# Fitting an antibody to a yeast single-stranded DNA-binding protein

How does an antibody grip a surface that is both oily and charged? The target, a single-stranded DNA-binding protein from Saccharomycetales, presents strands and loops where aromatic rings lie among basic and polar side chains. A binder must cover the rings while giving buried polar groups something in exchange for water.

Target sequence: MFKQSIRSFSTTIKPQLAKMSLIGTIGSDLIKQTTSNGKDYLRYSIAVNSKNKGEQLTSWFNIACFNELQINFMTEYLGKGSKIFVEADVSNTNYEKSDGSKSTNLMLFQTNFEVLKYPKNESTEEAT

Starting antibody Fv: VH: QVQLQESGPGLVKPSETLSLTCAVSGHPIKPYHILGWIRQPPGRGLEWIGSIFMYDYISTNPSLKSRATISVDTSKNQFSLKLNSVTAADTAVYYCARGDAFEFNFEYWGQGTLVTVSS VL: DIQLTQSPSFLSASVGDRVTIICRASQGIYNYLAWYQQKPGKAPKLLIYAASNLESGVPSRFSGSGSGTEFTLTISSLQPEDFATYYCQQTLSIPLTFGQGTKVEIK

Predicted structure:
Amino acid sequence: MFKQSIRSFSTTIKPQLAKMSLIGTIGSDLIKQTTSNGKDYLRYSIAVNSKNKGEQLTSWFNIACFNELQINFMTEYLGKGSKIFVEADVSNTNYEKSDGSKSTNLMLFQTNFEVLKYPKNESTEEAT
Amino acid sequence: QVQLQESGPGLVKPSETLSLTCAVSGHPIKPYHILGWIRQPPGRGLEWIGSIFMYDYISTNPSLKSRATISVDTSKNQFSLKLNSVTAADTAVYYCARGDAFEFNFEYWGQGTLVTVSS
Amino acid sequence: DIQLTQSPSFLSASVGDRVTIICRASQGIYNYLAWYQQKPGKAPKLLIYAASNLESGVPSRFSGSGSGTEFTLTISSLQPEDFATYYCQQTLSIPLTFGQGTKVEIK
């Protein structure tokens, strides 16, 4: 007549999450690098401008991309001066230097991007 | 504190394989680390041999014509260099080093080990 | 491959001198340049990364500047512990390459 669902045993592990979203201007040429064993990667910088009480403030972020489809699109159609939205996984690590001092390192691993403004004289035909 | 230490034979015969291991202590090897081998012939400058990052992104100096093989063993917290078919030109101090895969510079270095290629 | 040429190859200086070392790249490398100090019998020590950023624990008398194809390492007042060989390294692309070095000696 009626059916009761029995919730089976489940182990739920809450994921940890560190993500960053940026809107900015690509500040370096986009040159695909290929390792000796045939793996592609892209490192680039992005400038994020803001105002703080009338003063222009530029923040620079270093981004690494290991997604071949994104690398191929970006290196073919984008370059220095392109405006993009980028989404990245974040790792911020503390470590000791060889002299015993401490430092931190912010690492941004690109997961997604969207083009907001193409460079000038670029074809505007969009990929799917 | 992070420390790197090279180990391996200090004397290698011509045509044989030079084999070195770098032990990393004080911190686990992570994918965002770039792990490198750099050598310095006596009285000469620094030459990059090759690097590994993201555990399996491997590059070696084309000047070595595919003689160099680099690997990592995360379970032992070690990485290794093999250089095949050595000649006297391969006599050098060999350094292992660790850096950041975003900067591609090397902040931590081993003390270096001299490898002599001689009959 | 990106070649780096350092000037001068040798430099003789006294304690207290201002020392300038130039690194020139065979093509534009933006700010992807590091500087290292090496003392005899020791491993290199990172001084400057991204052309101008001082590594933590490095004395403030060291500074780096430049972009594109020409870069400068400056020691504002040379100290006895600064007599060493200095190397630049480009970090833009594989193969990673070093300059030939600049030896700074006691005058």
């Amino acid at each position: 007549m009626f059916k009761q669902s029995i919730r089976s045993f489940s182990t739920t592990i809450k994921p940890q999450l560190a993500k960053m979203s940026l809107i900015g201007t690509i500040g370096s040429d986009l040159i695909k690098q290929t390792t000796s064993n045939g793996k592609d990667y892209l490192r680039y910088s992005i400038a994020v401008n803001s105002k703080n009480k009338g003063e222009q403030l530029t923040s620079w972020f270093n981004i690494a991309c290991f997604n071949e489809l994104q690398i191929n699109f970006m290196t073919e159609y984008l370059g220095k001066g392109s405006k993009i939205f980028v989404e990245a996984d974040v790792s911020n690590t503390n470590y000791e230097k060889s002299d015993g001092s401490k430092s931190t390192n912010l690492m941004l691993f690109q997961t997604n991007f969207e083009v907001l403004k193409y460079p000038k004289n670029e074809s505007t035909e969009e990929a799917t | 504190q992070v420390q790197l230490q090279e180990s391996g034979p200090g004397l290698v015969k011509p045509s044989e394989t030079l084999s070195l291991t770098c032990a990393v202590s004080g911190h686990p090897i992570k994918p965002y680390h770039i792990l490198g081998w750099i050598r310095q012939p006596p009285g000469r400058g620094l030459e990059w041999i090759g690097s590994i990052f993201m555990y399996d992104y491997i590059s070696t100096n084309p000047s070595l014509k595919s003689r160099a093989t680099i690997s990592v063993d995360t379970s032992k917290n070690q990485f290794s260099l093999k250089l095949n078919s050595v000649t006297a030109a391969d006599t050098a101090v060999y350094y292992c080093a660790r850096g950041d895969a975003f900067e591609f510079n090397f902040e931590y270095w081993g003390q270096g080990t001299l490898v002599t290629v001689s009959s | 491959d990106i070649q780096l040429t350092q000037s001068p190859s040798f430099l003789s200086a006294s304690v207290g001198d201002r020392v300038t070392i130039i690194c020139r790249a065979s093509q534009g490398i933006y700010n992807y340049l590091a500087w290292y100090q090496q003392k005899p019998g020791k491993a290199p020590k990172l001084l400057i990364y991204a052309a101008s950023n001082l590594e933590s624990g490095v004395p403030s008398r060291f500074s780096g500047s430049g972009s594109g194809t020409e870069f400068t390492l400056t020691i504002s007042s040379l100290q006895p512990e600064d007599f060493a060989t200095y190397y630049c390294q480009q970090t833009l692309s594989i193969p990673l390459t070093f300059g030939q070095g600049t030896k700074v000696e006691i005058k």

All structures and binding effects here come from computation, not experiment. Antibody residues carry H: or L: for the heavy or light chain and are numbered sequentially along each; unprefixed residues belong to the target. Each mutant is compared with the parent, the best design so far.

## Isoleucine in place of H:Met54, threonine in place of L:Ile94

What happens when CDR-H2 and CDR-L3 each take a shorter, branched side chain?

Result: Predicted binding is reduced. Methionine reaches Phe66 and Phe109, isoleucine only Phe66. Threonine merely grazes Tyr41 and loses the backbone hydrogen bond to Gln33. Either loss could be responsible.

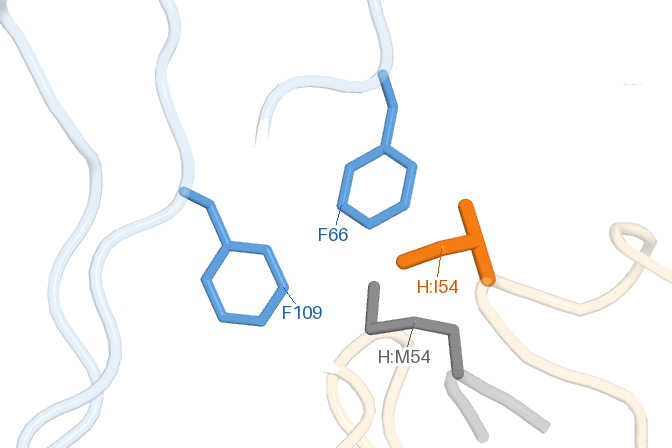
Isoleucine in place of H:Met54 near Phe66 and Phe109, with the old side chain gray, the new orange and target residues blue. Here and below, any dashes link polar atoms that lie close in one sampled model; the text follows the consensus of the predictions, so the two can differ.

## Tyrosine in place of H:Asp56, serine in place of H:Asp100

Can the heavy chain spare two negative charges?

Result: Predicted binding is essentially unchanged, and the parent stays. H:Tyr56 keeps the backbone hydrogen bond to Asn37 but gives up the Lys39 salt bridge. H:Ser100 loses the hydrogen bond to Asn105 and just brushes Met107. Neither lost interaction seems indispensable.

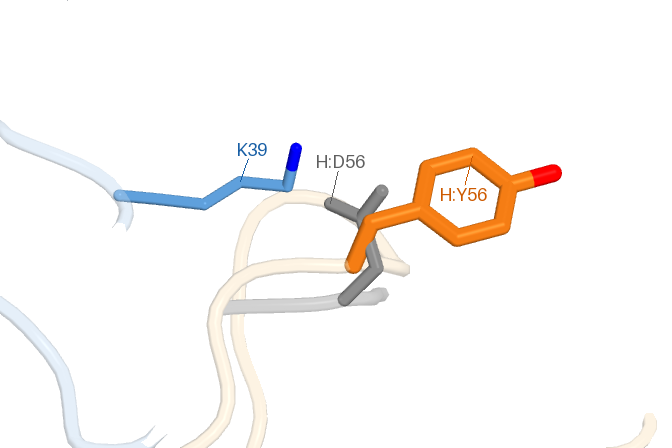
Tyrosine in place of H:Asp56, beside Lys39.

## Aspartate in place of H:Tyr57

How does CDR-H2 fare with a small acid replacing a ring?

Result: Predicted binding is greatly reduced, and the complex cannot be modelled reliably. The tyrosine lies against Thr35, Lys39, Tyr41 and Phe66. Aspartate probably cannot fill that space, and burying its charge would be costly.

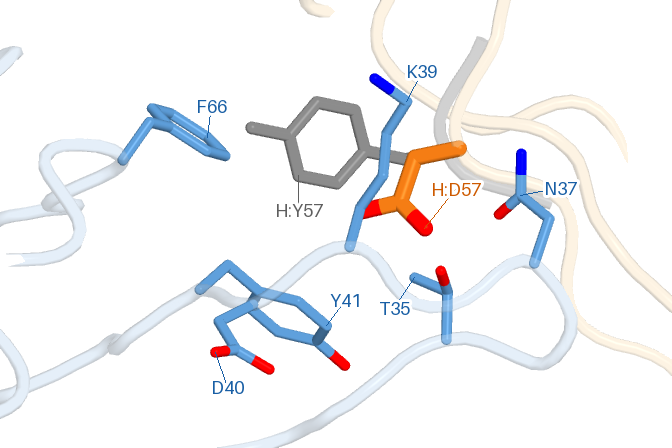
Aspartate in place of H:Tyr57, overlaid on the parent's pose near Thr35, Lys39, Tyr41 and Phe66.

## Isoleucine in place of H:Phe53, aspartate in place of H:Ile58

What if the same loop trades away another ring and gains a charge?

Result: Predicted binding is sharply reduced, leaving no trustworthy pose. In the parent, H:Phe53 covers Thr35, Tyr41 and Phe66, while H:Ile58 rests on Asn37 and pairs its backbone with Ser36 and Asn37. The two mutations' effects cannot be separated.

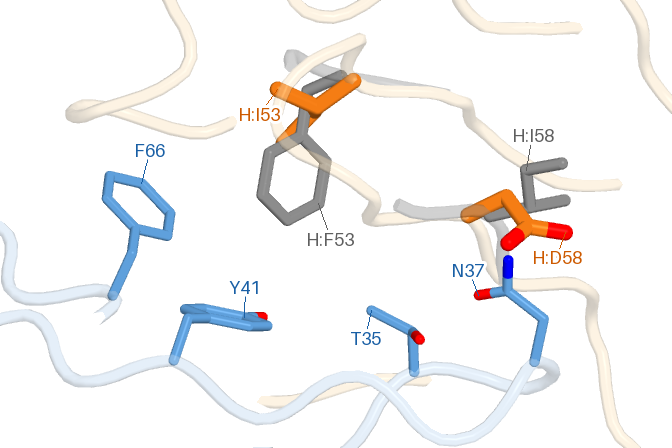
Isoleucine in place of H:Phe53 and aspartate in place of H:Ile58, overlaid on the parent's pose near Thr35, Asn37, Tyr41 and Phe66.

## Phenylalanine in place of L:Ile94

Does a ring suit this CDR-L3 position?

Result: Predicted binding is improved, and this mutant becomes the parent. Phenylalanine stays against Tyr41, though the backbone hydrogen bond to Gln33 disappears. Elsewhere, H:Asp100 settles against Met107 and L:Tyr32 against Arg43, so the gain may reflect a broader adjustment of fit.

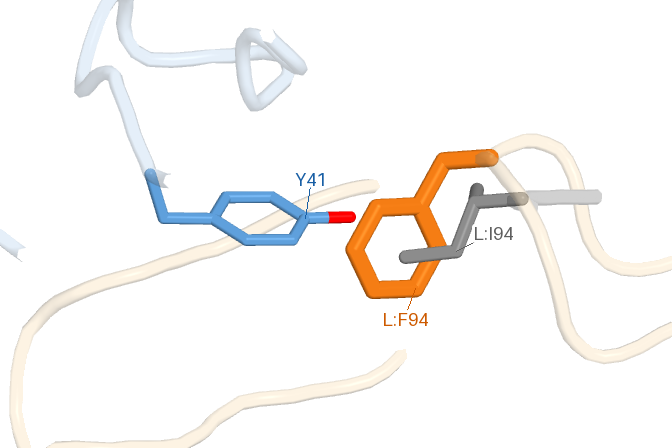
Phenylalanine in place of L:Ile94, beside Tyr41.

## Leucine in place of both H:Asp56 and H:Ile58

What does an oilier CDR-H2 do?

Result: Predicted binding is reduced. Backbone hydrogen bonds to Ser36 and Asn37 survive, but the Lys39 salt bridge goes. H:Tyr57 gains a bond to the Phe66 backbone and L:Tyr30 meets Ile31. Since the earlier H:Tyr56 mutant tolerates losing that bridge, the contacts do not fully explain the decline.

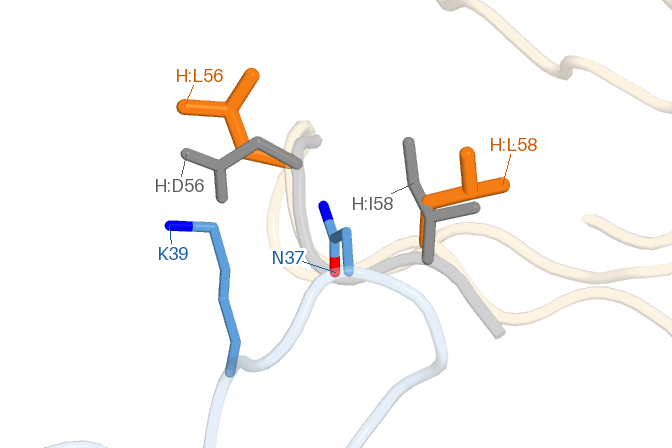
Leucine in place of H:Asp56 and H:Ile58, near Asn37 and Lys39.

## Histidine in place of L:Tyr30, leucine in place of L:Phe94

How do smaller side chains serve in CDR-L1 and CDR-L3?

Result: Predicted binding is about unchanged, so the parent stands. Histidine, like tyrosine, lies against Asp29 and hydrogen-bonds to it. Leucine keeps Tyr41 and restores the backbone bond to Gln33, while H:Asp100 leaves Met107. Both replacements seem to preserve the relevant chemistry.

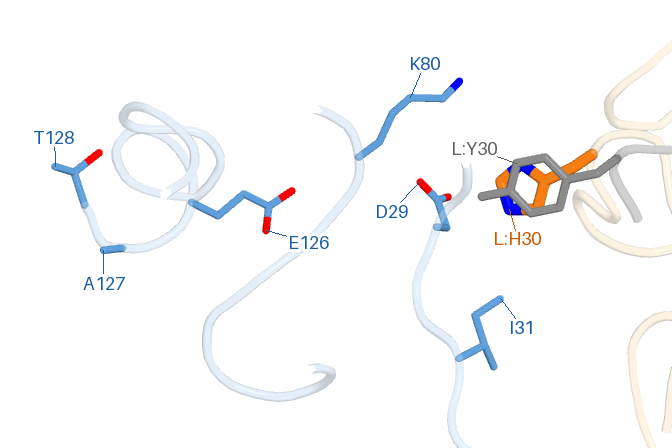
Histidine in place of L:Tyr30, near Asp29 and Ile31.

## Phenylalanine in place of H:Ala101, leucine in place of L:Ser93

Is there room for more bulk in CDR-H3 and CDR-L3?

Result: Predicted binding is improved, and both mutations carry forward. Alanine only skims Arg43; phenylalanine spans Tyr41, Arg43, Ala64 and Phe66, with a backbone hydrogen bond to Arg43. Leucine rests on Gln33, which serine hardly reaches. L:Tyr30 gains Ser28 as H:Phe53 loses Phe66. Filling unused space probably helps, though neither mutation is tested alone.

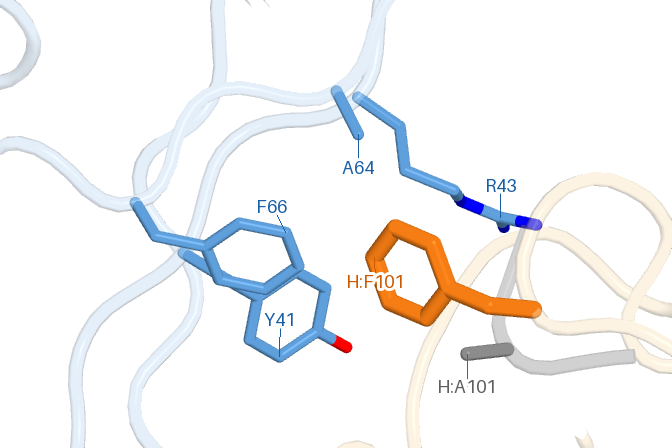
Phenylalanine in place of H:Ala101, among Tyr41, Arg43, Ala64 and Phe66.

## Histidine in place of H:Phe102

Can the next CDR-H3 position take a polar ring?

Result: The mutation leaves predicted binding roughly unchanged and is not kept. Histidine retains Asn62, Met107 and the backbone bond to Arg43, but loses Ile63, Ala64 and Phe109. Neighbors may compensate: H:Phe101 shifts from Tyr41 to Met107 and Phe109, and H:Phe53 regains Phe66.

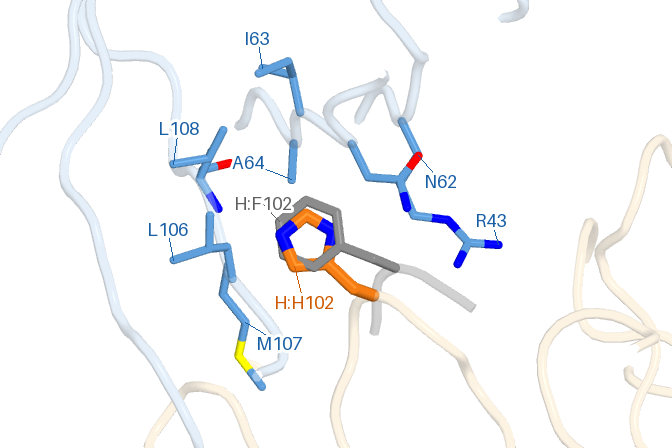
Histidine in place of H:Phe102, near Arg43, Asn62, Ile63, Ala64 and Met107.

## Lysine in place of L:Leu93, tyrosine in place of L:Phe94

What follows when CDR-L3 becomes more polar?

Result: Predicted binding is reduced. The parent's close contacts with Gln33 and Tyr41 both become glancing, and L:Tyr30 leaves Ser28, although H:Phe53 recovers Phe66. The added charge or hydroxyl may favor water over this patch.

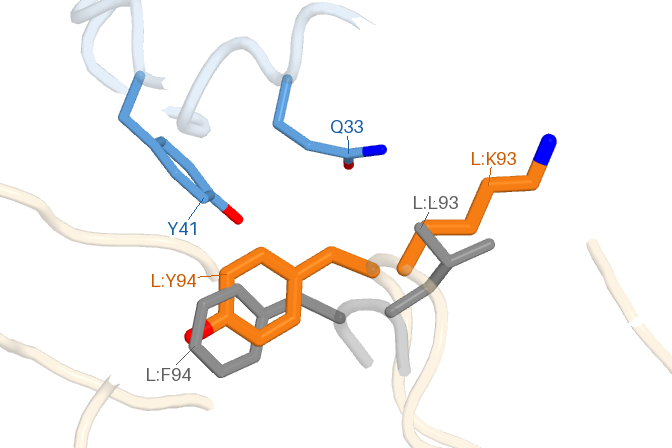
Lysine in place of L:Leu93 and tyrosine in place of L:Phe94, near Gln33 and Tyr41.

## Lysine in place of H:Tyr57, methionine in place of L:Leu92

How do two long, flexible side chains compare?

Result: With this pair, predicted binding is reduced. Lysine reaches Lys39 and Phe66 but misses Thr35 and Tyr41, and H:Asp56 no longer nestles against Lys39. Methionine preserves the backbone bond to Arg43, making the lost ring the likelier cause.

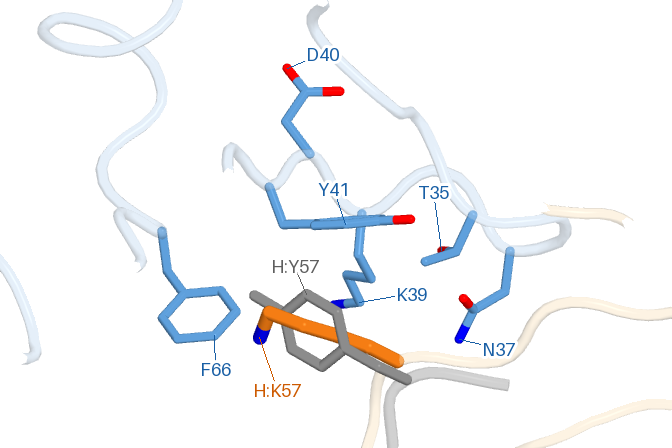
Lysine in place of H:Tyr57, near Thr35, Lys39, Tyr41 and Phe66.

## Tryptophan in place of H:Tyr108

What does a larger ring do at the end of CDR-H3?

Result: Predicted binding is practically unchanged, and the parent remains. Tyrosine only brushes Tyr95, Glu96 and Lys97; tryptophan finds no lasting contact. H:Phe101 loses its backbone bond to Arg43. Position 108 appears peripheral.

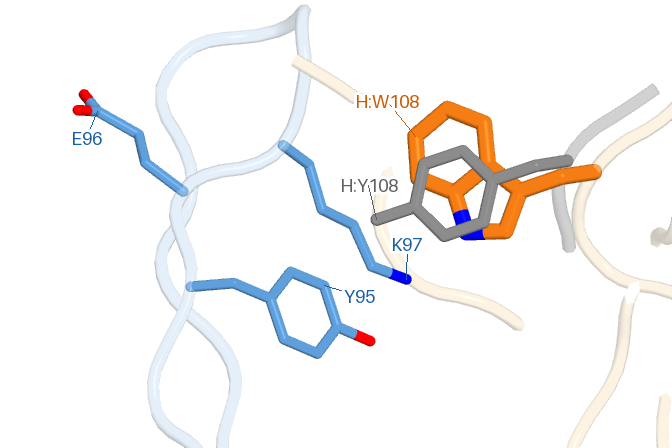
Tryptophan in place of H:Tyr108, near Tyr95, Glu96 and Lys97.

## Isoleucine in place of H:Tyr57

Can an uncharged, branched side chain stand in for this tyrosine?

Result: Predicted binding is greatly reduced, with no dependable pose. Hydrophobicity alone is apparently insufficient. Bridging Thr35, Lys39, Tyr41 and Phe66 probably takes reach and breadth, which lysine partly supplies and isoleucine and aspartate lack.

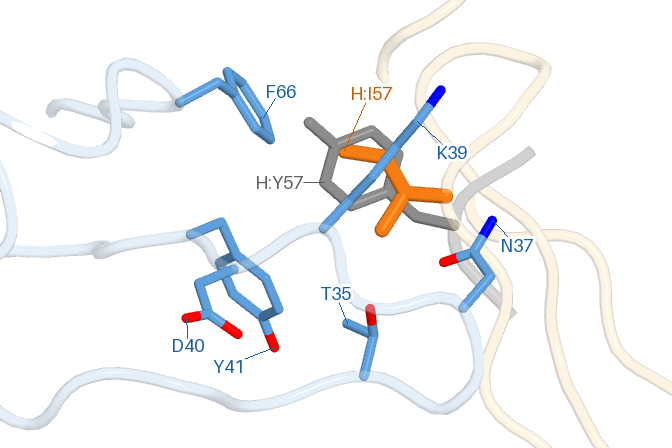
Isoleucine in place of H:Tyr57, near Thr35, Lys39, Tyr41 and Phe66.

## Aspartate in place of H:Phe53

How does an acid fare at this CDR-H2 position?

Result: Predicted binding is severely reduced, and the antibody's placement becomes uncertain. The parent's ring lies against Thr35 and Tyr41, where aspartate would likely leave a gap and bury a charge. This mutation alone shows that the position is sensitive.

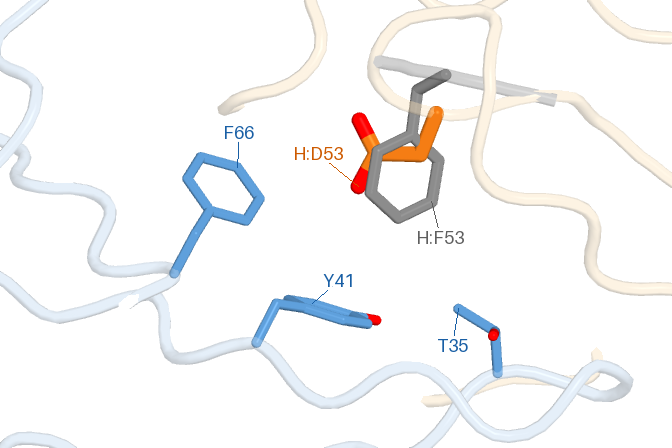
Aspartate in place of H:Phe53, overlaid on the parent's pose near Thr35, Tyr41 and Phe66.

## Proline in place of H:Tyr57, asparagine in place of H:Phe102

What happens when CDR-H2 and CDR-H3 each give up an aromatic ring?

Result: Predicted binding is greatly reduced, and no credible pose emerges. At stake are the tyrosine's hold around Tyr41 and Phe66 and the phenylalanine's on Asn62 through Ala64, Met107 and Phe109. Losing H:Tyr57 could suffice, so asparagine's effect remains unknown.

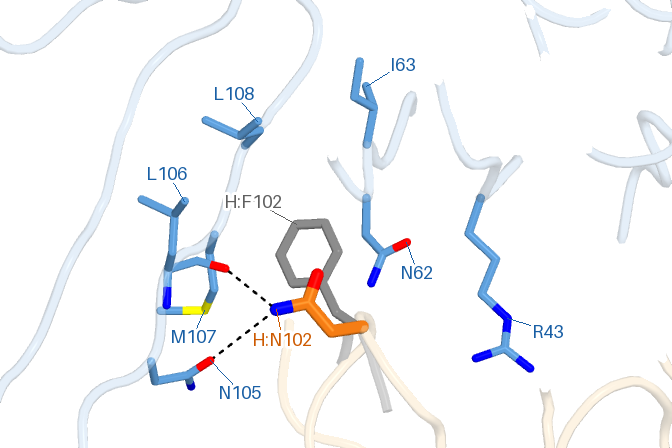
Asparagine in place of H:Phe102, near Arg43, Asn62, Ile63 and Met107.

## Isoleucine in place of both L:Thr91 and L:Phe94

How does CDR-L3 respond to one new isoleucine and one restored?

Result: Predicted binding is nearly unchanged, so neither is kept. L:Ile91 maintains the backbone bond to Arg43; L:Ile94 holds Tyr41 and regains the one to Gln33. H:Tyr32 loses Thr93, H:Phe53 loses Thr35, and H:Phe101 loses its Arg43 bond. Phenylalanine's advantage at 94 may depend on its surroundings.

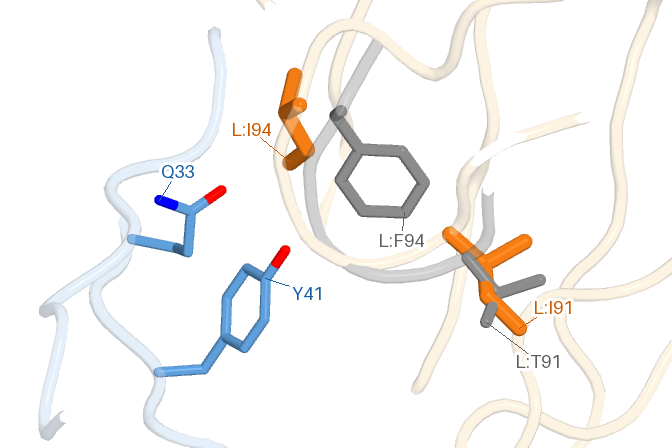
Isoleucine in place of L:Thr91 and L:Phe94, near Gln33 and Tyr41.

## Glutamine in place of H:Asp100, leucine in place of H:Phe104

What if CDR-H3 sheds a charge and a ring?

Result: Predicted binding is improved, and this mutant becomes the parent. Glutamine keeps the Asn105 hydrogen bond but leaves Met107; leucine keeps Arg43 but leaves Tyr41. H:Thr60 gains a hydrogen bond to Ser36 and L:Phe94 a backbone bond to Gln33, while H:Phe101's Arg43 bond and L:Ser56's Lys97 contact disappear. This mixed exchange does not clearly explain the gain.

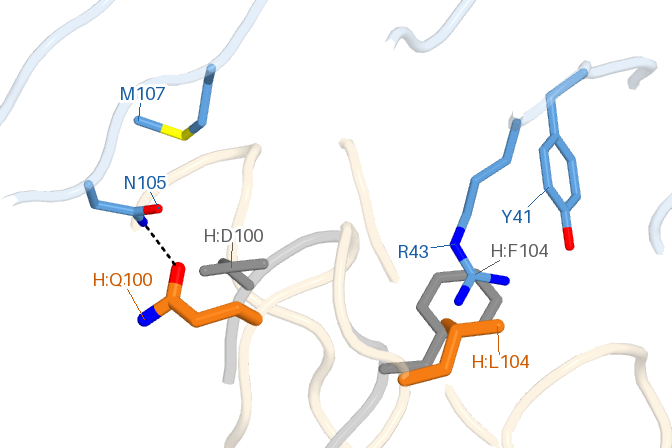
Glutamine in place of H:Asp100 and leucine in place of H:Phe104, near Tyr41, Arg43, Asn105 and Met107.

## What this target asks of a binder

That last mutant is the best overall, carrying H:Gln100, H:Phe101, H:Leu104, L:Leu93 and L:Phe94. Its predicted binding is greatly improved over the start, and its interface is modelled with confidence.

Final design: VH: QVQLQESGPGLVKPSETLSLTCAVSGHPIKPYHILGWIRQPPGRGLEWIGSIFMYDYISTNPSLKSRATISVDTSKNQFSLKLNSVTAADTAVYYCARGQFFELNFEYWGQGTLVTVSS VL: DIQLTQSPSFLSASVGDRVTIICRASQGIYNYLAWYQQKPGKAPKLLIYAASNLESGVPSRFSGSGSGTEFTLTISSLQPEDFATYYCQQTLLFPLTFGQGTKVEIK

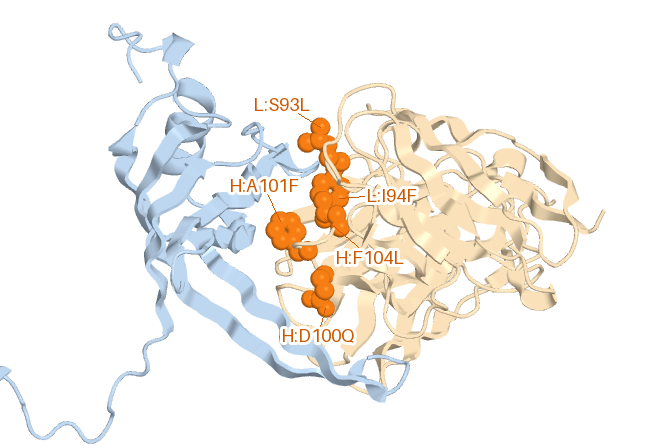
The final complex, with the target pale blue, the binder pale orange and side chains that differ from the start as orange spheres.

The predictions favor aromatic cover for the patch around Thr35, Tyr41 and Phe66, above all from H:Tyr57 and H:Phe53. They also favor phenylalanine at H:101 together with leucine at L:93, and glutamine at H:100 together with leucine at H:104. A ring at H:102, phenylalanine or histidine, suits the surface by Asn62 and Met107, while L:94 does best with a sizable nonpolar side chain against Tyr41.

Around this core, backbone hydrogen bonds tie CDR-H2 to Ser36 and Asn37, and both third CDRs to Arg43. Tyrosine or histidine at L:30 serves Asp29, and the Lys39 salt bridge appears negotiable.

The predictions argue against small or charged replacements for the CDR-H2 rings, against making L:93 and L:94 polar together, and against paired leucines at H:56 and H:58. Added bulk seems to pay only where target surface lies within reach.